Nanobody design against a Burkholderia carrier domain

The nanobody covered a largely nonpolar helical face of its target, along with acidic side chains farther down that helix and the loops beside it. The target was a carrier domain-containing protein from the Burkholderia cepacia complex. All structures were modelled, and their effects on binding were computed rather than measured.

Target sequence: MSNDTRDTVRTFLQGLTNRPFIDQEENLFERGLLTSLTAMAVVDWIETTFGFTVEGDDLTQANLGSIRAIAAYIDSRLTGAAPVAAGGNACATNAA

Starting nanobody (VHH) sequence: EVQLQASGGGLVQAGGSLRLSCAASGSDVPINLMAWYRQSPGKERELVAKSLVGRLTYADSVKGRFTISNDAAKNTVDLQMNSLKPEDTAVYYCNAAWVEIRGPTFRRSDVWGQGTQVTVSS

Here is the predicted structure of the unmutated complex.
Amino acid sequence: MSNDTRDTVRTFLQGLTNRPFIDQEENLFERGLLTSLTAMAVVDWIETTFGFTVEGDDLTQANLGSIRAIAAYIDSRLTGAAPVAAGGNACATNAA
Amino acid sequence: EVQLQASGGGLVQAGGSLRLSCAASGSDVPINLMAWYRQSPGKERELVAKSLVGRLTYADSVKGRFTISNDAAKNTVDLQMNSLKPEDTAVYYCNAAWVEIRGPTFRRSDVWGQGTQVTVSS
Repeated sequence: MSNDTRDTVRTFLQGLTNRPFIDQEENLFERGLLTSLTAMAVVDWIETTFGFTVEGDDLTQANLGSIRAIAAYIDSRLTGAAPVAAGGNACATNAA
Repeated sequence: EVQLQASGGGLVQAGGSLRLSCAASGSDVPINLMAWYRQSPGKERELVAKSLVGRLTYADSVKGRFTISNDAAKNTVDLQMNSLKPEDTAVYYCNAAWVEIRGPTFRRSDVWGQGTQVTVSS
């Protein structure tokens, strides 16, 4: 878990939604914060800021439904592209 | 069935101004992002400016010279281009994008308008 990624996501979402504070576990769908409009903004921001493409299959509530989920998704994409023993996916299904 | 119609291109001398306009039809679609891109010969299409949730983004090469504005009531996005340079010569394309929520998933969609030629002579 990267606190820097989570803080970055929180700062973006609080600015995007004009909320002074969003809890990291808050369900963005249930709170009405993740609409079609703000979802587009989140995806665009992720791609621009972190330099990878959000694939269509990744466009899910599981990946984008909270600050924690978004941060975890971002971290998995960054480390998944270059996994290492400490946090890498090399020990997943194929040791690669 | 969203369709985009771009207009306003043409020939202008360096230092001059042009205003591009992009009108969206198919009016019941909730368009979230509207943007202008350009493509010069031999180069990849590049973002010029975009408007998303009231946030405006500009390519560094056009900052201070170009202004994007949108009119939600008219479903249009305009690009005011001032202090034009020969390097701004390109085909300019408008782009609209949106996300639809489908239960636990989202669907991303976008459409492109026809290009409009901007030529800046020295």

Numbering is sequential along each chain and follows no antibody scheme. Each variant was made from the best design so far and compared with it.

Variant 1. R108T replaced a CDR3 arginine that formed a salt bridge with target E47. Computed binding went down sharply, and R108 stayed. The variant could not be placed reliably on the target, so its contacts were unknown, though a short, neutral threonine could not have supplied the same charge pair.

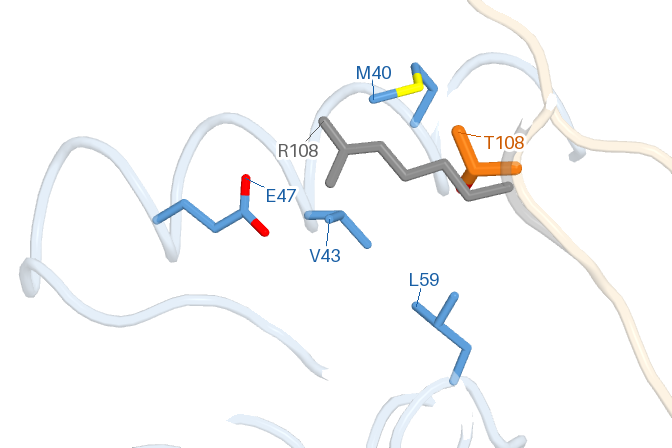
R108T laid onto the earlier design's pose near target M40, V43, E47 and L59, with the old side chain gray, the new one orange and target residues blue. Here and below, any dashes link polar atoms that lie close in one sampled model; the text follows the consensus of the predictions, so the two can differ.

Variant 2. V53I enlarged a CDR2 valine resting against target L37. Predicted binding was about the same, so valine was retained. Isoleucine met the same leucine, and its extra carbon found no new partner, although binder L33 picked up a contact with target D44.

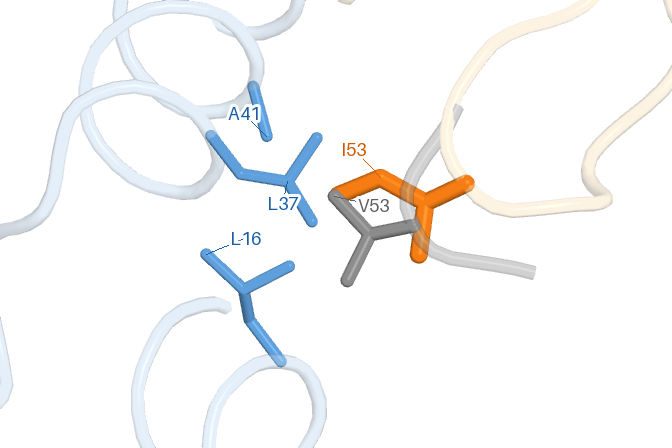
V53I beside target L16, L37 and A41.

Variant 3. R55W put tryptophan in place of a CDR2 arginine that only grazed target F12. Computed binding held level, and the replacement was set aside. The ring lay against target G15 and L16, while binder L33 and K50 packed against target D44 and binder A97 reached target M40. These added contacts did not explain the flat result.

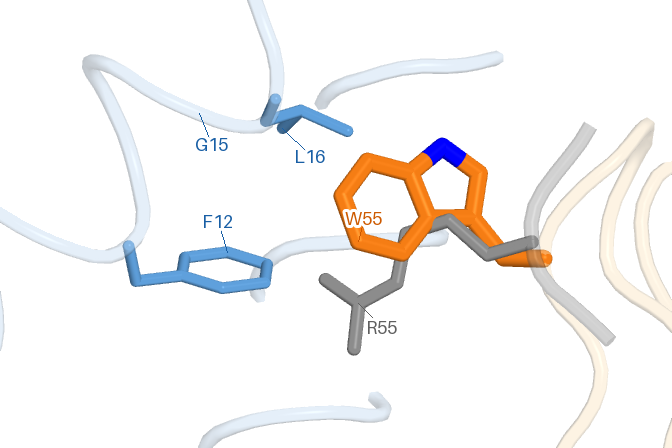
R55W beside target F12, G15 and L16.

Variant 4. R55S shortened the same arginine at the edge of target F12. There was no clear predicted gain or loss, and R55 remained. Serine made no lasting target contact, while binder L33 again reached target D44. With both large and small substitutes tolerated, this position probably contributed little in the starting design.

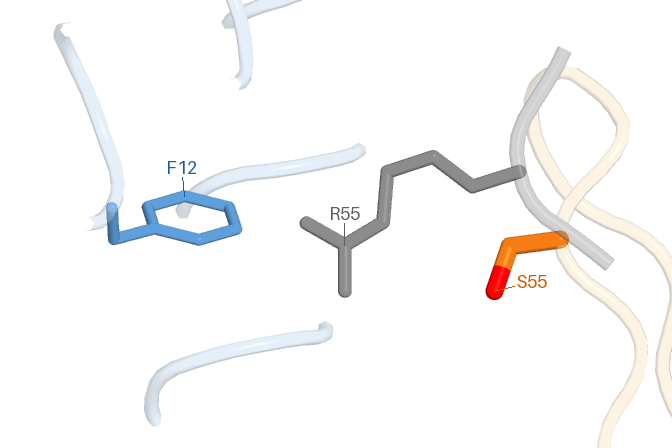
R55S near target F12.

Variant 5. N32H changed a CDR1 asparagine that lay against target L37 and M40. The result was a predicted gain, and H32 was carried forward. Histidine kept both contacts and added target S36, while binder L33 shifted from target M40 to D44. The flat ring may have covered this end of the helix more fully than the smaller amide.

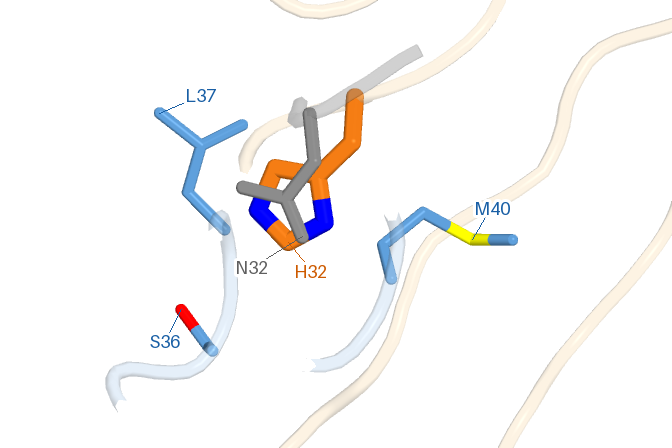
N32H beside target S36, L37 and M40.

Variant 6. F106I removed a CDR3 ring that touched target L34, A39, L59, T60, Q61 and L64, at a position whose backbone hydrogen-bonded to that of L59. Computed binding hardly moved, so F106 stayed. Isoleucine touched target F29, L59 and T60, and binder V99 reached target S36. The backbone bond survived and, with a side chain that was still nonpolar, may have been enough to hold the loop.

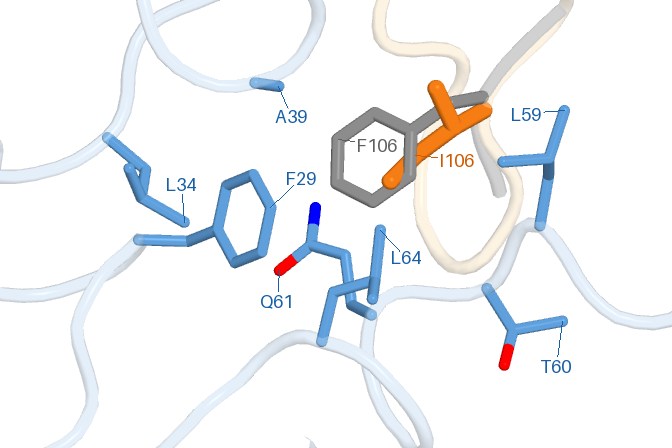
F106I among target F29, L34, A39, L59, T60, Q61 and L64.

Variant 7. R108Y exchanged the arginine that paired with target E47 and now also leaned on V43. A large predicted loss followed, and arginine was kept. Tyrosine lay against target M40 and L59, and binder L33 moved from target D44 back to M40. The new nonpolar contacts apparently could not make up for the missing salt bridge.

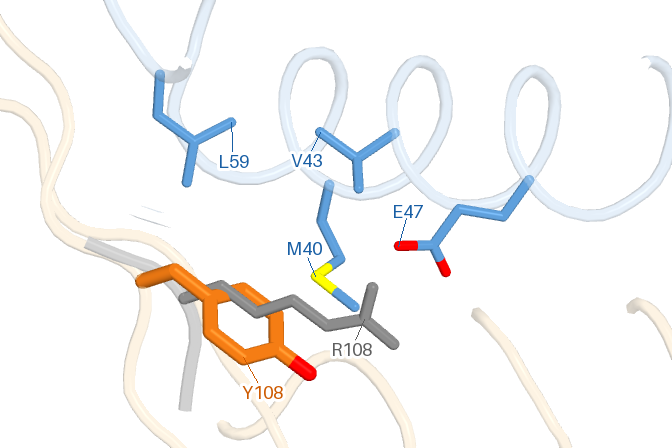
R108Y near target M40, V43, E47 and L59.

Variant 8. D28I replaced a CDR1 aspartate that had no persistent contact with the target. Predicted binding was essentially unchanged, and D28 remained. Isoleucine found no partner either, suggesting that the position lay too far from the target for its chemistry to matter.

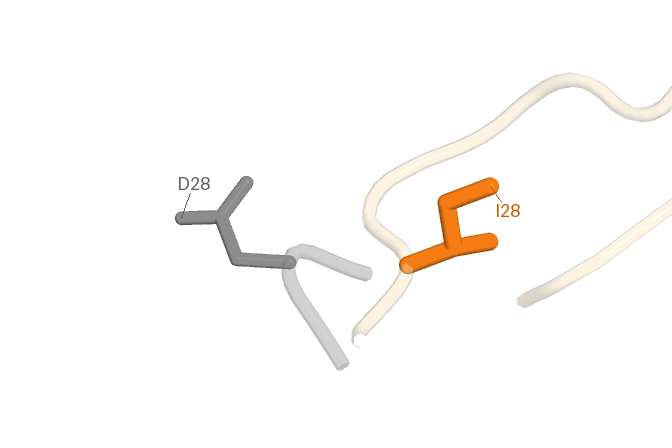
D28I, with no target residue close enough to be drawn.

Variant 9. V99L lengthened a CDR3 valine that sat on target A39 and M40. Computed binding went up, and L99 joined H32 in the best design so far. Leucine touched the same pair, perhaps fitting it more snugly with its longer reach. Binder L33 and R108 also closed in on target M40, while binder L33, I101 and F106 lost contact with target D44, T35 and L34, respectively.

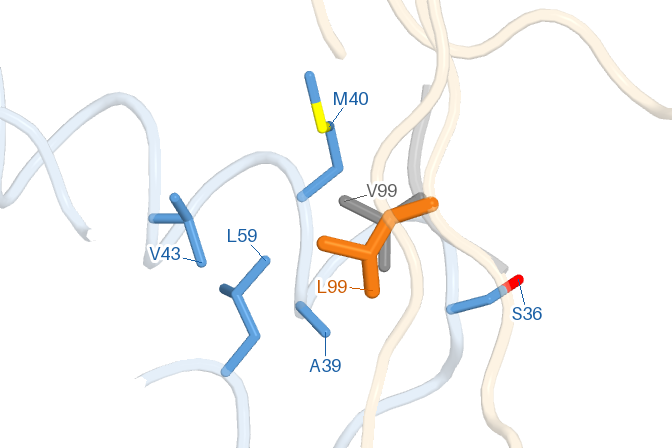
V99L near target S36, A39, M40, V43 and L59.

Variant 10. L52I moved the branch point of a CDR2 side chain touching target M40, A41 and D44. This brought a predicted gain, and I52 was adopted. Its partners were unchanged, but binder L33 and K50 now packed against target D44, and K50 hydrogen-bonded to target T48. The altered shape may have helped its neighbors settle against the helix.

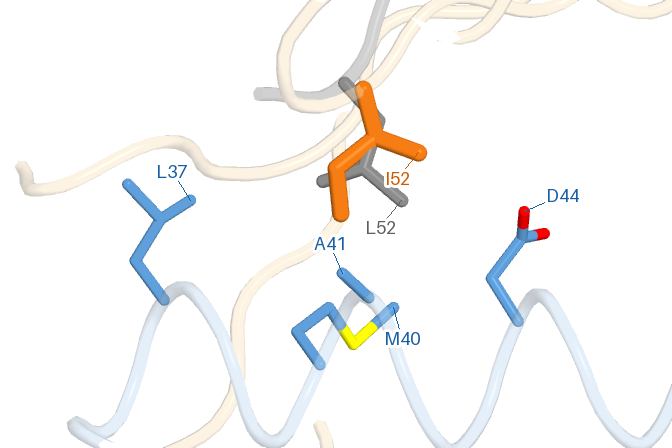
L52I beside target L37, M40, A41 and D44.

Variant 11. R108Y was made in the design carrying H32, I52 and L99, where the arginine touched target M40, paired with E47 and hydrogen-bonded to the backbone of V54. Computed binding fell steeply, leaving R108 in place. Tyrosine kept only the M40 contact. Like the earlier replacements here, it pointed to a need for a long, positively charged side chain.

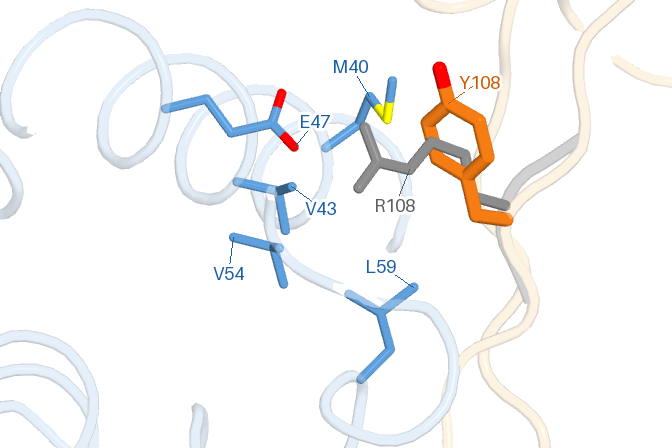
R108Y near target M40, V43, E47, V54 and L59.

Variant 12. L99V restored the starting valine where leucine lay on target A39 and M40. The predicted loss was large, and leucine stayed. Valine reached only M40. Binder R108 lost target M40 and its bond to V54, and binder R55 lost target W45, although binder I101 gained target T35 and binder F106 gained target L34 and A39. Leucine therefore seemed to support contacts beyond its own.

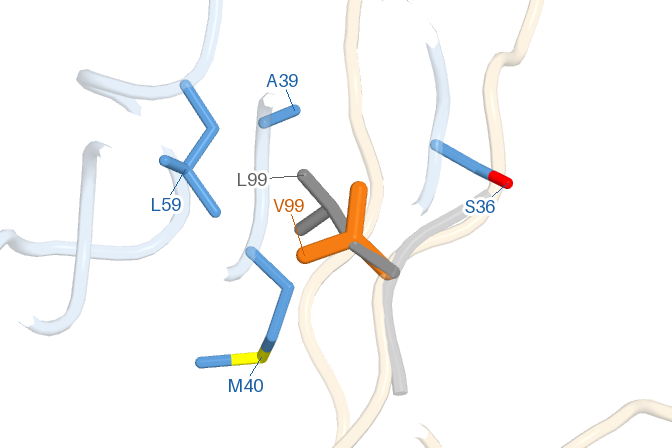
L99V near target S36, A39, M40 and L59.

Variant 13. L33Y introduced an aromatic ring where a CDR1 leucine touched target M40 and D44. Computed binding went far down, so L33 was retained. Tyrosine packed against target L37 and M40 and hydrogen-bonded to the L37 backbone, but left D44. Binder K50 also lost its packing on target D44 and its bond to T48, suggesting that the bulky ring disturbed the fit along the helix.

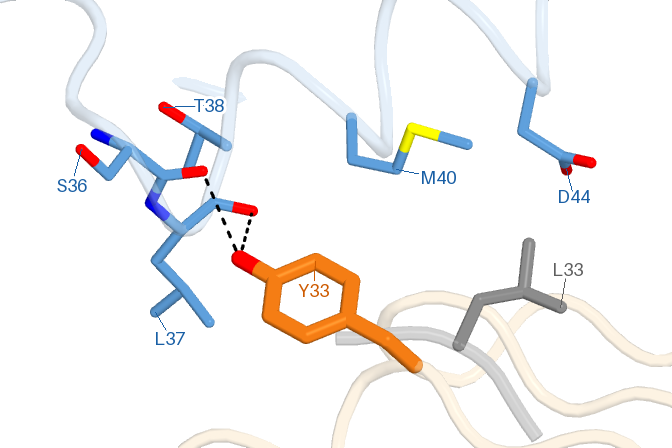
L33Y beside target S36, L37, T38, M40 and D44.

Variant 14. L99I swapped the leucine on target A39 and M40 for its isomer. It gave a predicted loss and was dropped. Isoleucine kept both partners and added target V43, while binder A97 and I101 reached target M40 and T35, respectively. However, binder R55 lost target W45, and binder R108 lost its bond to target V54. Branching close to the backbone, as in valine, probably suited this site less well.

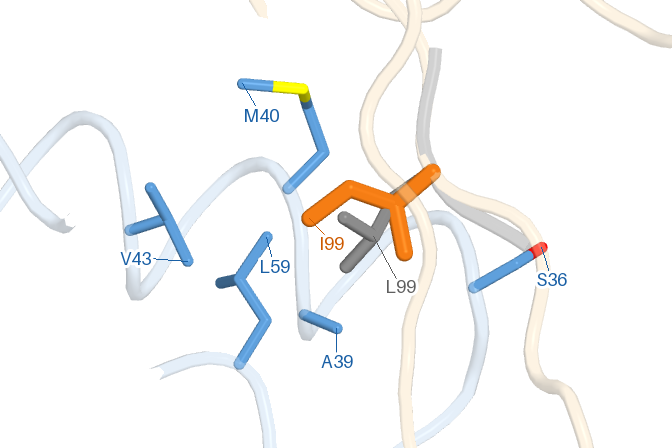
L99I near target S36, A39, M40, V43 and L59.

Variant 15. L99S placed a small polar residue where leucine covered target A39 and M40. Computed binding dropped markedly, and L99 was kept. Serine touched M40 and hydrogen-bonded to the backbone of target S36. Binder F106 traded target T60 and Q61 for L34 and A39, and binder I101 reached target T35. The new bond was apparently a poor substitute for leucine's nonpolar bulk.

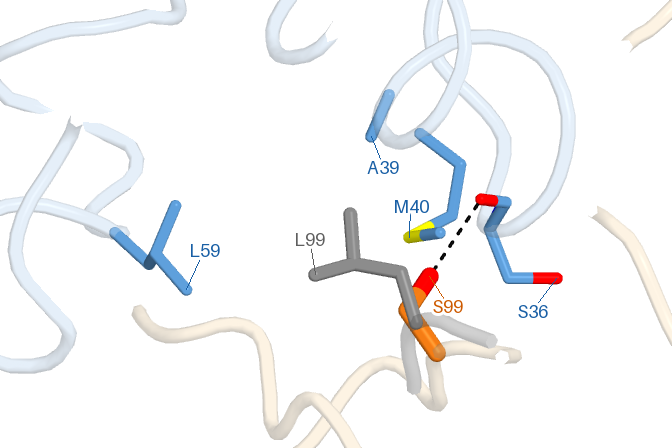
L99S near target S36, A39, M40 and L59.

Variant 16. T57I changed a CDR2 threonine that just brushed target T48. Predicted binding stayed about level, and threonine remained. Isoleucine only skimmed target D44 and T48, probably too lightly to matter.

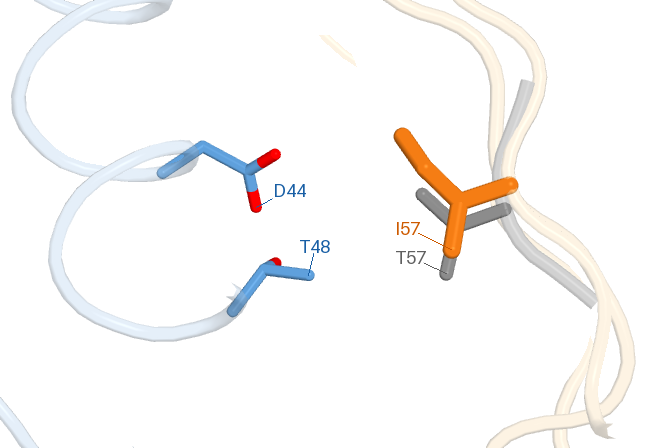
T57I near target D44 and T48.

The best design overall was variant 10, which combined N32H, L52I and V99L. It showed a large predicted gain over the start, and its interface was modelled with confidence.

Final sequence: EVQLQASGGGLVQAGGSLRLSCAASGSDVPIHLMAWYRQSPGKERELVAKSIVGRLTYADSVKGRFTISNDAAKNTVDLQMNSLKPEDTAVYYCNAAWLEIRGPTFRRSDVWGQGTQVTVSS

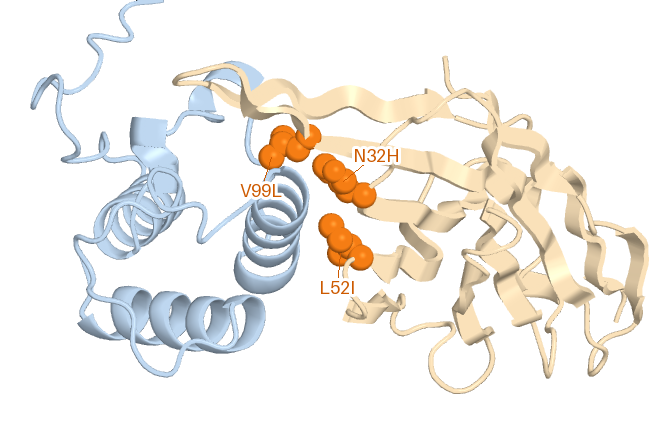
The final complex, with the target pale blue, the binder pale orange and side chains that differ from the start shown as orange spheres.

The predictions favored a binder that surrounded target M40 with closely fitting side chains: histidine at 32, leucine at 33, isoleucine at 52 and leucine at 99. They also favored positive charge facing the acidic part of the helix, most clearly binder R108 against target E47. Binder K50 and R55 both paired with target D44 in the final model, though K50 was never varied and R55 had been replaceable early on. At binder position 106, either phenylalanine or isoleucine served, with the backbone bonded to target L59. Added nonpolar bulk at binder positions 28, 53, 55 and 57 brought no predicted benefit. The replacements to avoid, by these predictions, were neutral residues at 108, a bulky ring at 33, and anything smaller than leucine or branched nearer the backbone at 99.